User: The target is a Chlorovirus glycosyl transferase: MTSKPILKIAIRGHIRNSFSTNKLYEFLKRLTQIYDTIFYIHTWDVKQVSTSWRPMKEDPTPVTERTINAYFRDLAKNIKIIFIENESEARLCGNTEGQLASSKTPTIGWKRYIYSQLRILEHLYLVAKDENEFLLNTRFDLFSNSYVFPMEEVIRFVVKSRARPNLRENVFMRDGMYCGVDNILAGTIKSNYMLVEILHDAIDELVDAKPDIKNPEFFFPIANELLKSGWHVGDYFRDS
The starting design is a 70-residue minibinder: DEEDEDRLRRALHLAERIERRIRRSPNGNPGDVSKLRRAARRFRGARPTYDNVDELISDFLEIVEDILSR

The two are predicted to dock like this:
Amino acid sequence: MTSKPILKIAIRGHIRNSFSTNKLYEFLKRLTQIYDTIFYIHTWDVKQVSTSWRPMKEDPTPVTERTINAYFRDLAKNIKIIFIENESEARLCGNTEGQLASSKTPTIGWKRYIYSQLRILEHLYLVAKDENEFLLNTRFDLFSNSYVFPMEEVIRFVVKSRARPNLRENVFMRDGMYCGVDNILAGTIKSNYMLVEILHDAIDELVDAKPDIKNPEFFFPIANELLKSGWHVGDYFRDS
Amino acid sequence: DEEDEDRLRRALHLAERIERRIRRSPNGNPGDVSKLRRAARRFRGARPTYDNVDELISDFLEIVEDILSR
């Protein structure tokens, strides 16, 4: 008896314009033809906010489980959990004022963006029987963001990454040096969680150490290098 | 067994991290810290050969969801 291998997918962040086209649905549907997929979702209770490194118009359209299930259609049965939160109630670590490093990114926007990932990853890290299980981690607006990878390249990335998983680090898609580097990444549940923990809980310290970073997306590969060297932020912040 | 030991270790780690996040948050609630500390004490004393690890994890998840979904 042959069954499709399992693929767990964390989908996080603001929906934005993702539901105005079929592109995200088509991508996920194609993955279900290869894998037995399981979706883990975190999003915010509105479609779009203005807190960003680039000008963005607010879209206060409510986001509910019905909104998500309606878009996912036949894929809704593959959704294991949906977290929907209010941004103002998110409990963020450390400084929330100003802009991150030398960038235009509001610090609070960065921390909310990473917090969305952290909520899914804390859940998966807690409930997984095997912390080394492969996990795909993607933005909701993967195909409607300012930079968009061709869908065929994204599918190849998923297939290749899952076939040869790395237990100690995450792999990223990017164009050139860092274009799109935070949009979709792959690793184990543990390596995903540890990366995101660094990016949320230790970002103030990383910014102090790297004040010349003008594109906060670079903190993803920076944090990944720390993870490769065995650094674990939890051990440094046990004292209160 | 070894899987249950790993799961308890992960739960304790998360309890410490979520507690720190709440304490460092401007909108953190001291009552939530107390709830997490009580849950964490169960993990510190747990023995995988005797305690029901699934029940401990489920109880902890309920506490975390109650705290974070407000």
Where do they meet?

Reply: Binder helices 1 and 3 cover a hydrophobic patch around target Y125 and L126. The target's acidic E122, E131, E197 and D201 and basic R91 and R119 flank it. Every structure and outcome here is computed, and none is measured.

User: Binder R10 lies against target Y125, salt-bridges E131 and hydrogen-bonds to the backbone of Y125 and A128. Binder I18 rests on target E122. Up, down or flat: how does R10L with I18R affect binding?

Reply: Far down, by prediction. No reliable pose emerges. Leucine cannot make arginine's polar contacts, which may matter, but either mutation could be responsible.

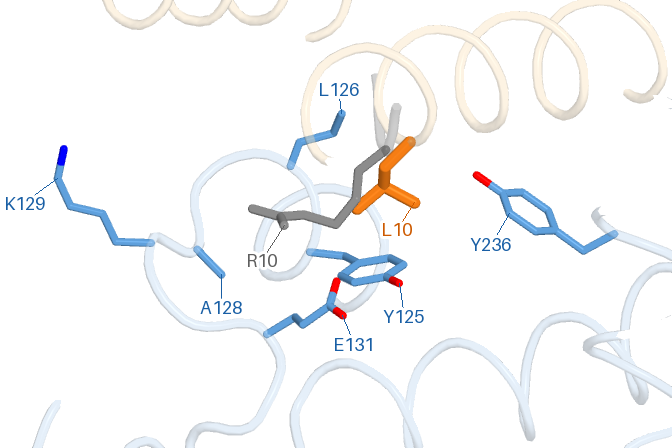
R10L near target Y125, A128 and E131, with the old side chain gray, the new one orange and target residues blue. The close-ups each come from a single predicted structure, whose polar contacts are dashed; only those that persist from model to model count as bonds in the text.

User: R7Q removes a positive charge near target K129, and R10I replaces the arginine that reaches target E131. Can this design out-bind the running best?

Reply: No, it is predicted to fall far short, and its placement is uncertain. Any relief from repulsion seems outweighed by losing the R10 contacts.

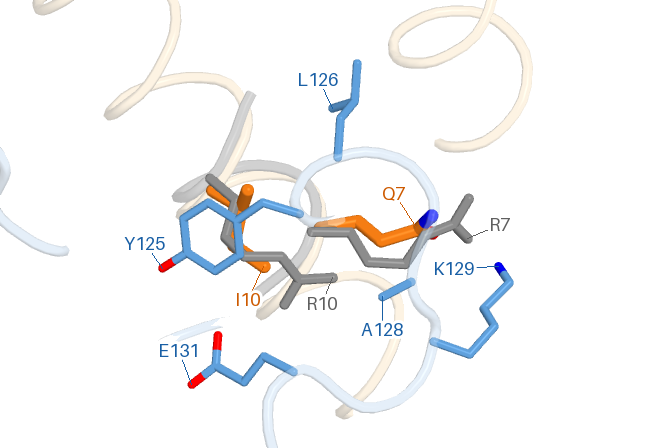
R10I and R7Q near target Y125, K129 and E131.

User: Binder I18 contacts target E122, while binder I22 grazes target R91. Suppose I18F and I22P are present. Does this become a poorer binder?

Reply: Yes, a poorer one in the prediction, with no dependable pose. Proline may disrupt helix 1, though its effect cannot be separated from the phenylalanine's.

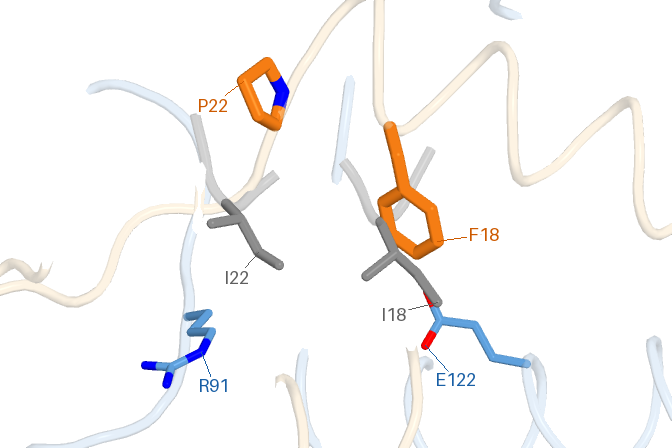
I18F and I22P near target R91 and E122.

User: Binder E65, in helix 3, only brushes target F83. What happens to binding with E65L?

Reply: Predicted binding deteriorates. The new arrangement is unclear, and that faint original contact does not explain the loss.

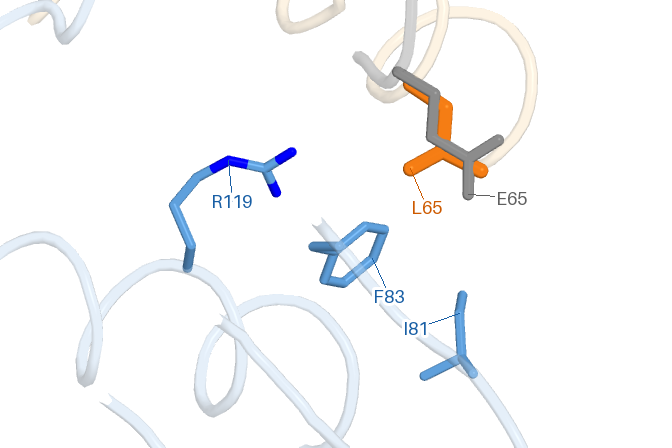
E65L near target I81, F83 and R119.

User: Binder R17 salt-bridges target E197 and D201, much as binder R10 pairs with target E131. Is the design with R10M and R17F a weaker or stronger partner?

Reply: Much weaker, the prediction suggests, with no settled pose. Removing two positive charges that face acidic residues is a plausible cause.

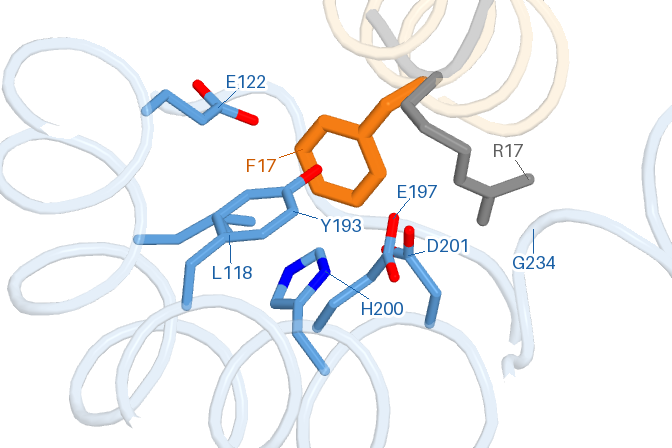
R17F, laid onto the earlier design's pose, near target Y193, E197 and D201.

User: R17P replaces that partner of target E197 and D201, and R24Y changes a residue lying against target C93. Would they hurt the binder's grip?

Reply: Yes, they are expected to weaken it greatly. No trustworthy contacts emerge, but a mid-helix proline probably distorts the backbone as well as removing the salt bridges.

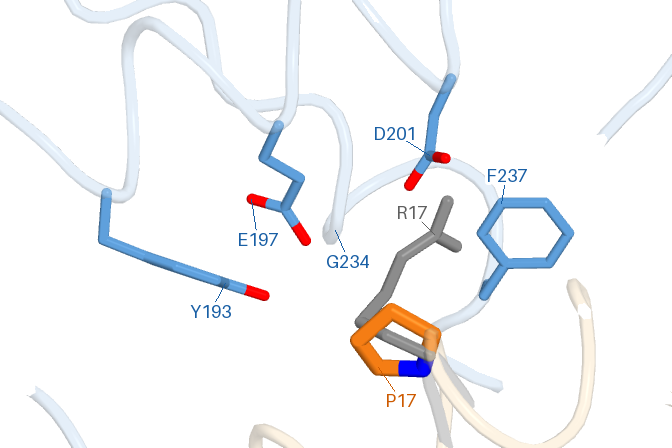
R17P near target E197, D201 and F237.

User: R17L and R24F replace the same two arginines. Up, down or flat for binding?

Reply: Sharply down, as computed, and again without a clear pose. No proline is involved, so losing the arginines may be costly in itself.

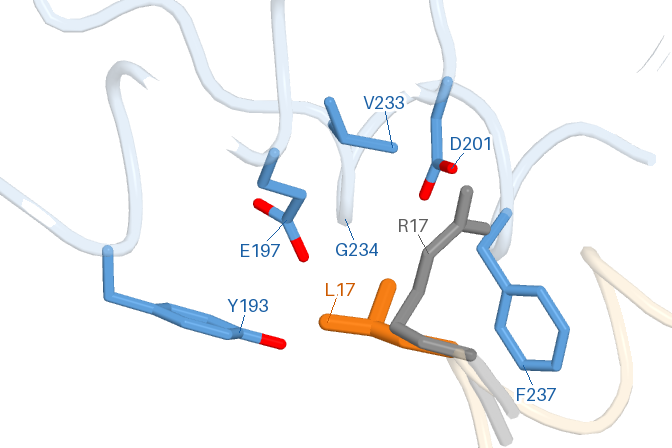
R17L near target E197, D201 and V233.

User: Binder A40, in helix 2, has no lasting target contact, and binder L68, in helix 3, leans on target R119. Can A40S with L68M out-bind the running best?

Reply: Yes, it is predicted to, and both mutations carry forward. S40 still makes no stable contact, M68 keeps target R119, and binder R17 stops packing against target D201. Flexible methionine may fit better, but the contacts offer no clear explanation.

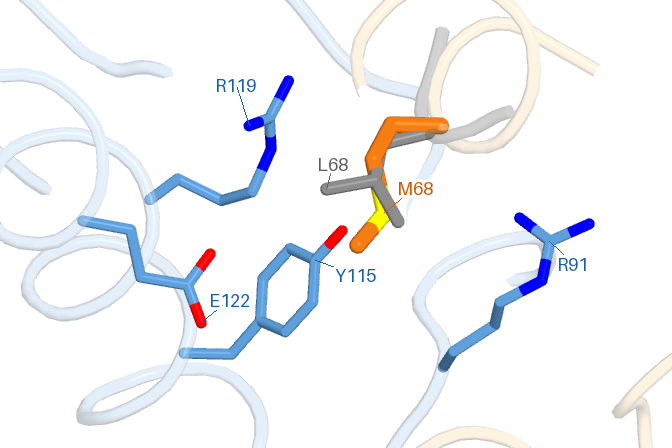
L68M near target R91, Y115 and R119.

User: Binder I57 covers target L126, and binder M68 meets target R119. Suppose I57S and M68A are added. Is the binder poorer?

Reply: Yes, predicted binding is much poorer, and the binder cannot be placed reliably. Shortening both side chains probably strips helix 3 of useful hydrophobic contact.

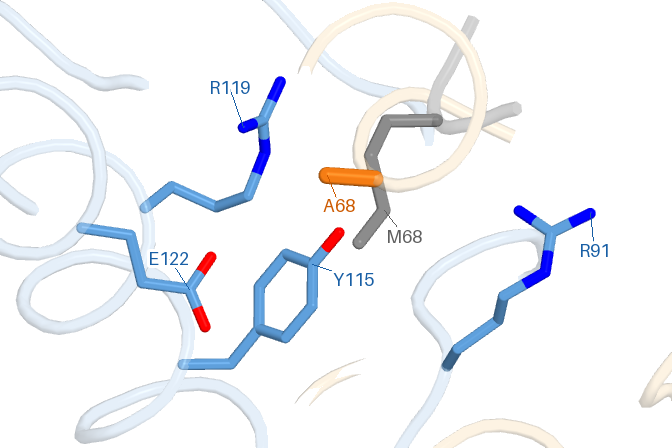
M68A, laid onto the earlier design's pose, near target Y115 and R119.

User: Binder L14 nestles among target E122, Y125, L126 and Y193. The binder's terminal R70 skims target E89 and R91. What happens with L14F and R70K?

Reply: Modelled binding deteriorates badly, leaving no convincing pose. R70K is conservative, so crowding by the ring at 14 is the likelier cause.

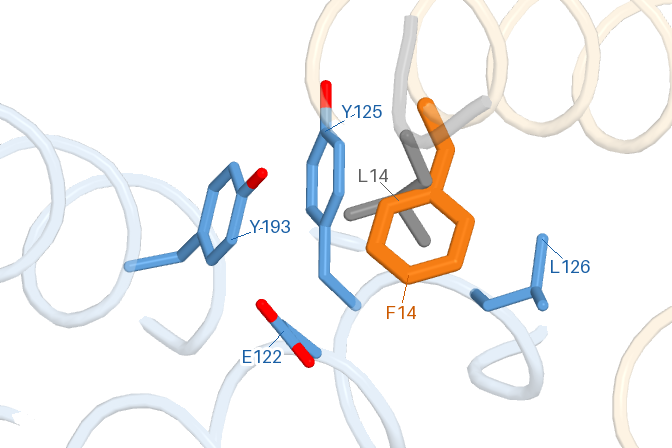
L14F near target E122, Y125, L126 and Y193.

User: L14V alone puts a smaller residue among those four target neighbours. Is that a weaker or stronger partner?

Reply: Much stronger, it appears from the prediction, and it becomes the running best. V14 touches target Y125 and L126. Binder R21 gains target Y115 and binder I22 gains target R91, although salt bridges from binder R9 to target E131 and binder R21 to target D201 disappear. The shorter side chain may let helix 1 seat better.

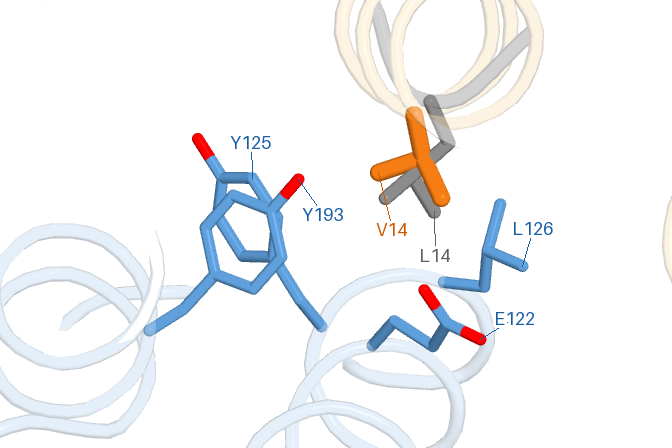
L14V near target E122, Y125, L126 and Y193.

User: Binder I18 still rests on target E122, and binder loop residue R47 has no consistent contact. Would I18V with R47L hurt the grip?

Reply: Yes, the pair weakens predicted binding. V18 hardly reaches target E122, and L47 finds no steady partner. Binder R21 regains its bridge to target D201 but leaves R91. Reduced packing at 18 may contribute, though the contact changes are mixed.

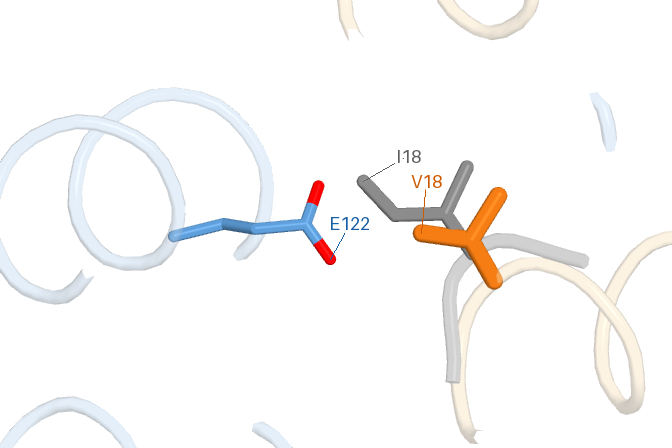
I18V near target E122.

User: I18D and I22V change the residues packed against target E122 and R91, respectively. Is binding up, down or flat?

Reply: Up, by prediction, so both join the running best. D18 salt-bridges target R119 despite sitting near the negative E122, while V22 only grazes target R91. The new bridge may outweigh the repulsion, but neither mutation can take sole credit.

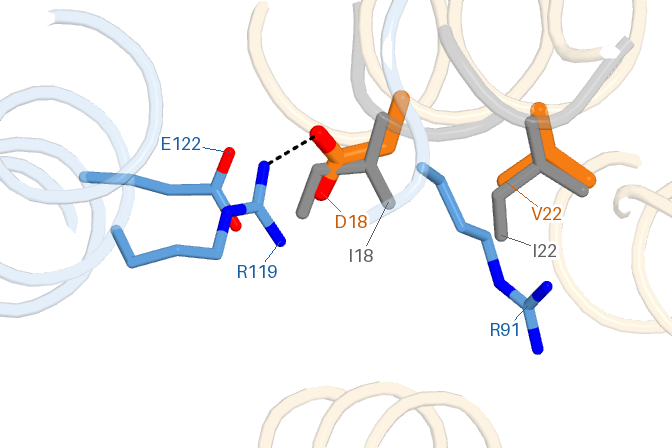
I18D and I22V near target R91, R119 and E122.

User: Binder V14 now touches target E122, Y125 and L126. Can V14T out-bind the running best?

Reply: No, its computed binding falls far short. T14 keeps the same neighbours, while binder H13 loses packing against target E197. Threonine closely matches valine's shape, so the likely cost is burying a hydroxyl against a hydrophobic patch.

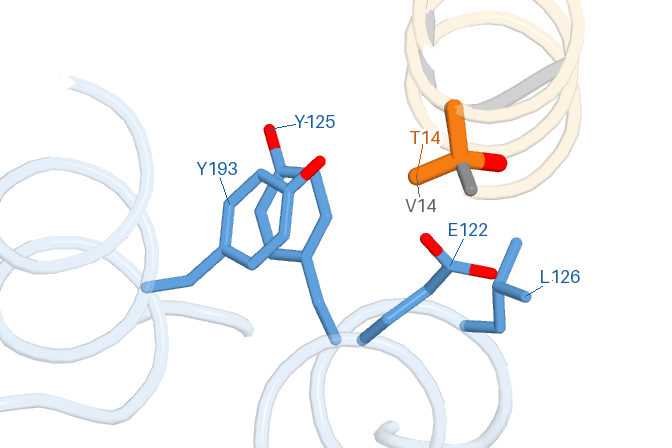
V14T near target E122, Y125 and L126.

User: Binder R17 now only skims target E197, D201, V233 and G234, and binder L61 lies on target L126. Suppose R17S and L61E are present. Is the binder poorer?

Reply: Yes, it is predicted to be poorer. S17 hydrogen-bonds to target E197, and E61 hydrogen-bonds to target H123 while still touching L126. Those bonds may not repay placing a charge beside leucine and removing a positive one near acids.

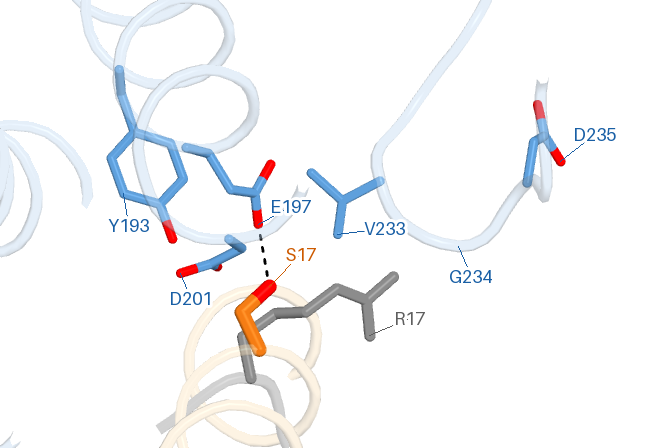
R17S near target E197, D201 and V233.

User: Binder R10 still holds target Y125, A128 and E131, and binder D18 pairs with target R119. What happens with R10V and D18Q?

Reply: Predicted binding drops steeply. V10 keeps only the packing against target Y125. Q18 trades the salt bridge for a hydrogen bond to target E122, and binder E65 takes up target R119. The loss fits the other R10 replacements, although each comes with a second mutation.

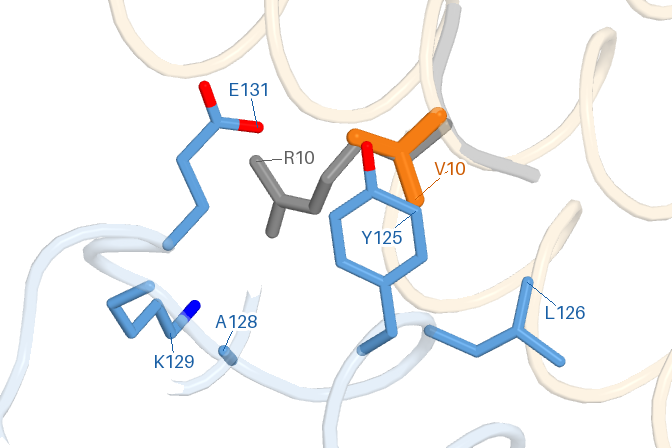
R10V near target Y125, A128 and E131.

User: Binder R20 brushes target G234. Binder loop residue N27 hydrogen-bonds to the backbone of target E89 and, through its own backbone, to target R91. Do R20K and N27W make a weaker or stronger partner?

Reply: Stronger, as modelled, and both are kept. K20 just reaches target D239, while W27 lies against target R91 and hydrogen-bonds to the L92 backbone. Binder E65 gains a bridge to target R119 and binder M68 meets target Y115, while binder R24 and S25 lose contacts. Tryptophan's broad ring suits an arginine neighbour and may explain the gain, though K20 could contribute.

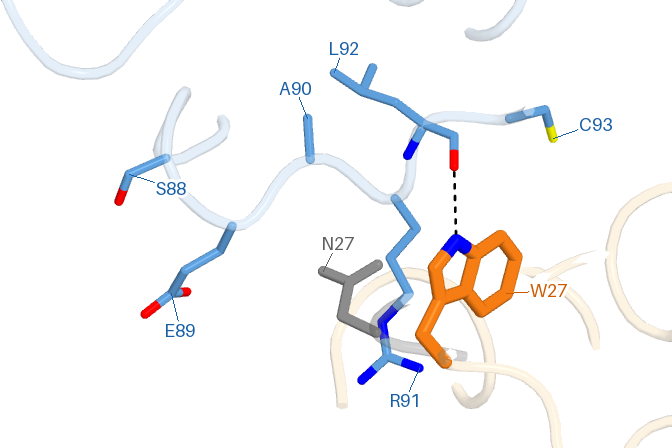
N27W near target E89, R91 and L92.

User: Binder R21 lies against target C93, L118 and H200 and salt-bridges E122, E197 and D201. Binder I57 covers target L126. Would R21L with I57V hurt the grip?

Reply: Yes, severely, according to the prediction. L21 retains only target C93, while V57 still touches target L126. Binder R17 picks up bridges to target E122 and E197, apparently without making up for the lost R21 network.

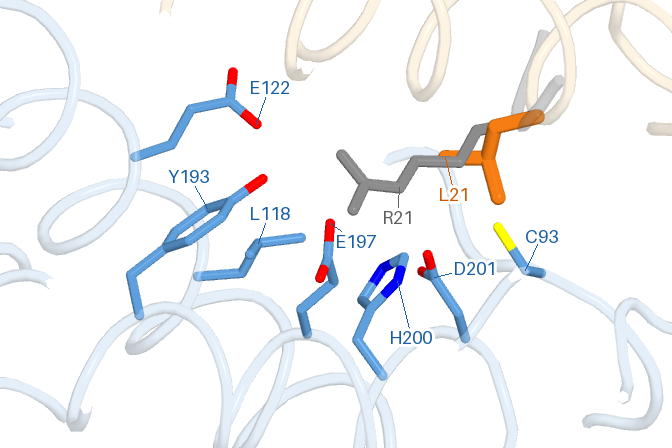
R21L near target C93, E122, E197 and D201.

User: Which design is best overall?

Reply: The one carrying L14V, I18D, R20K, I22V, N27W, A40S and L68M. It is predicted to bind far better than the start, with a confidently modelled interface: DEEDEDRLRRALHVAERDEKRVRRSPWGNPGDVSKLRRASRRFRGARPTYDNVDELISDFLEIVEDIMSR

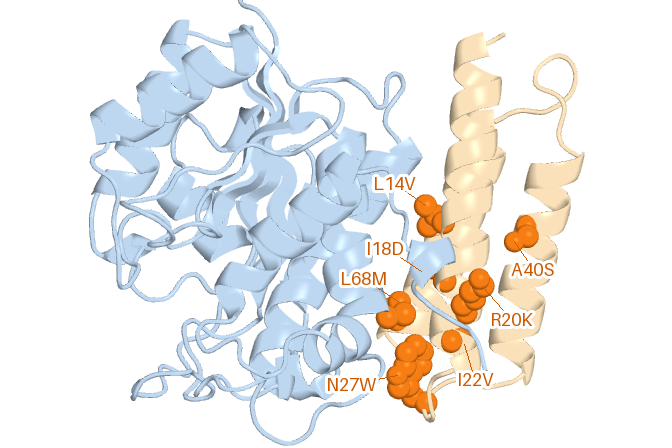
The final complex, with the target pale blue, the binder pale orange and side chains that differ from the start as orange spheres.

User: What does this target want from a binder?

Reply: The predictions favor a compact hydrophobic centre. Valine at binder position 14, against target Y125 and L126, is the clearest single gain, and binder I57, F60 and L61 also cover target L126.

Around that centre, they favor arginines on helix 1: R10 for target E131 and the nearby backbone, R17 for target D201, and R21 for target E122, E197 and D201. Near target R91 and Y115, they favor binder W27 and M68, with binder E65 facing target R119. Binder D18 also belongs to a favored pair, though its bridge to target R119 is absent from the final model. Most of these preferences rest on paired mutations.

They disfavor a bulky or polar residue at 14, proline in helix 1, hydrophobic replacements for those arginines or E65, and trimming or charging the hydrophobic face of helix 3.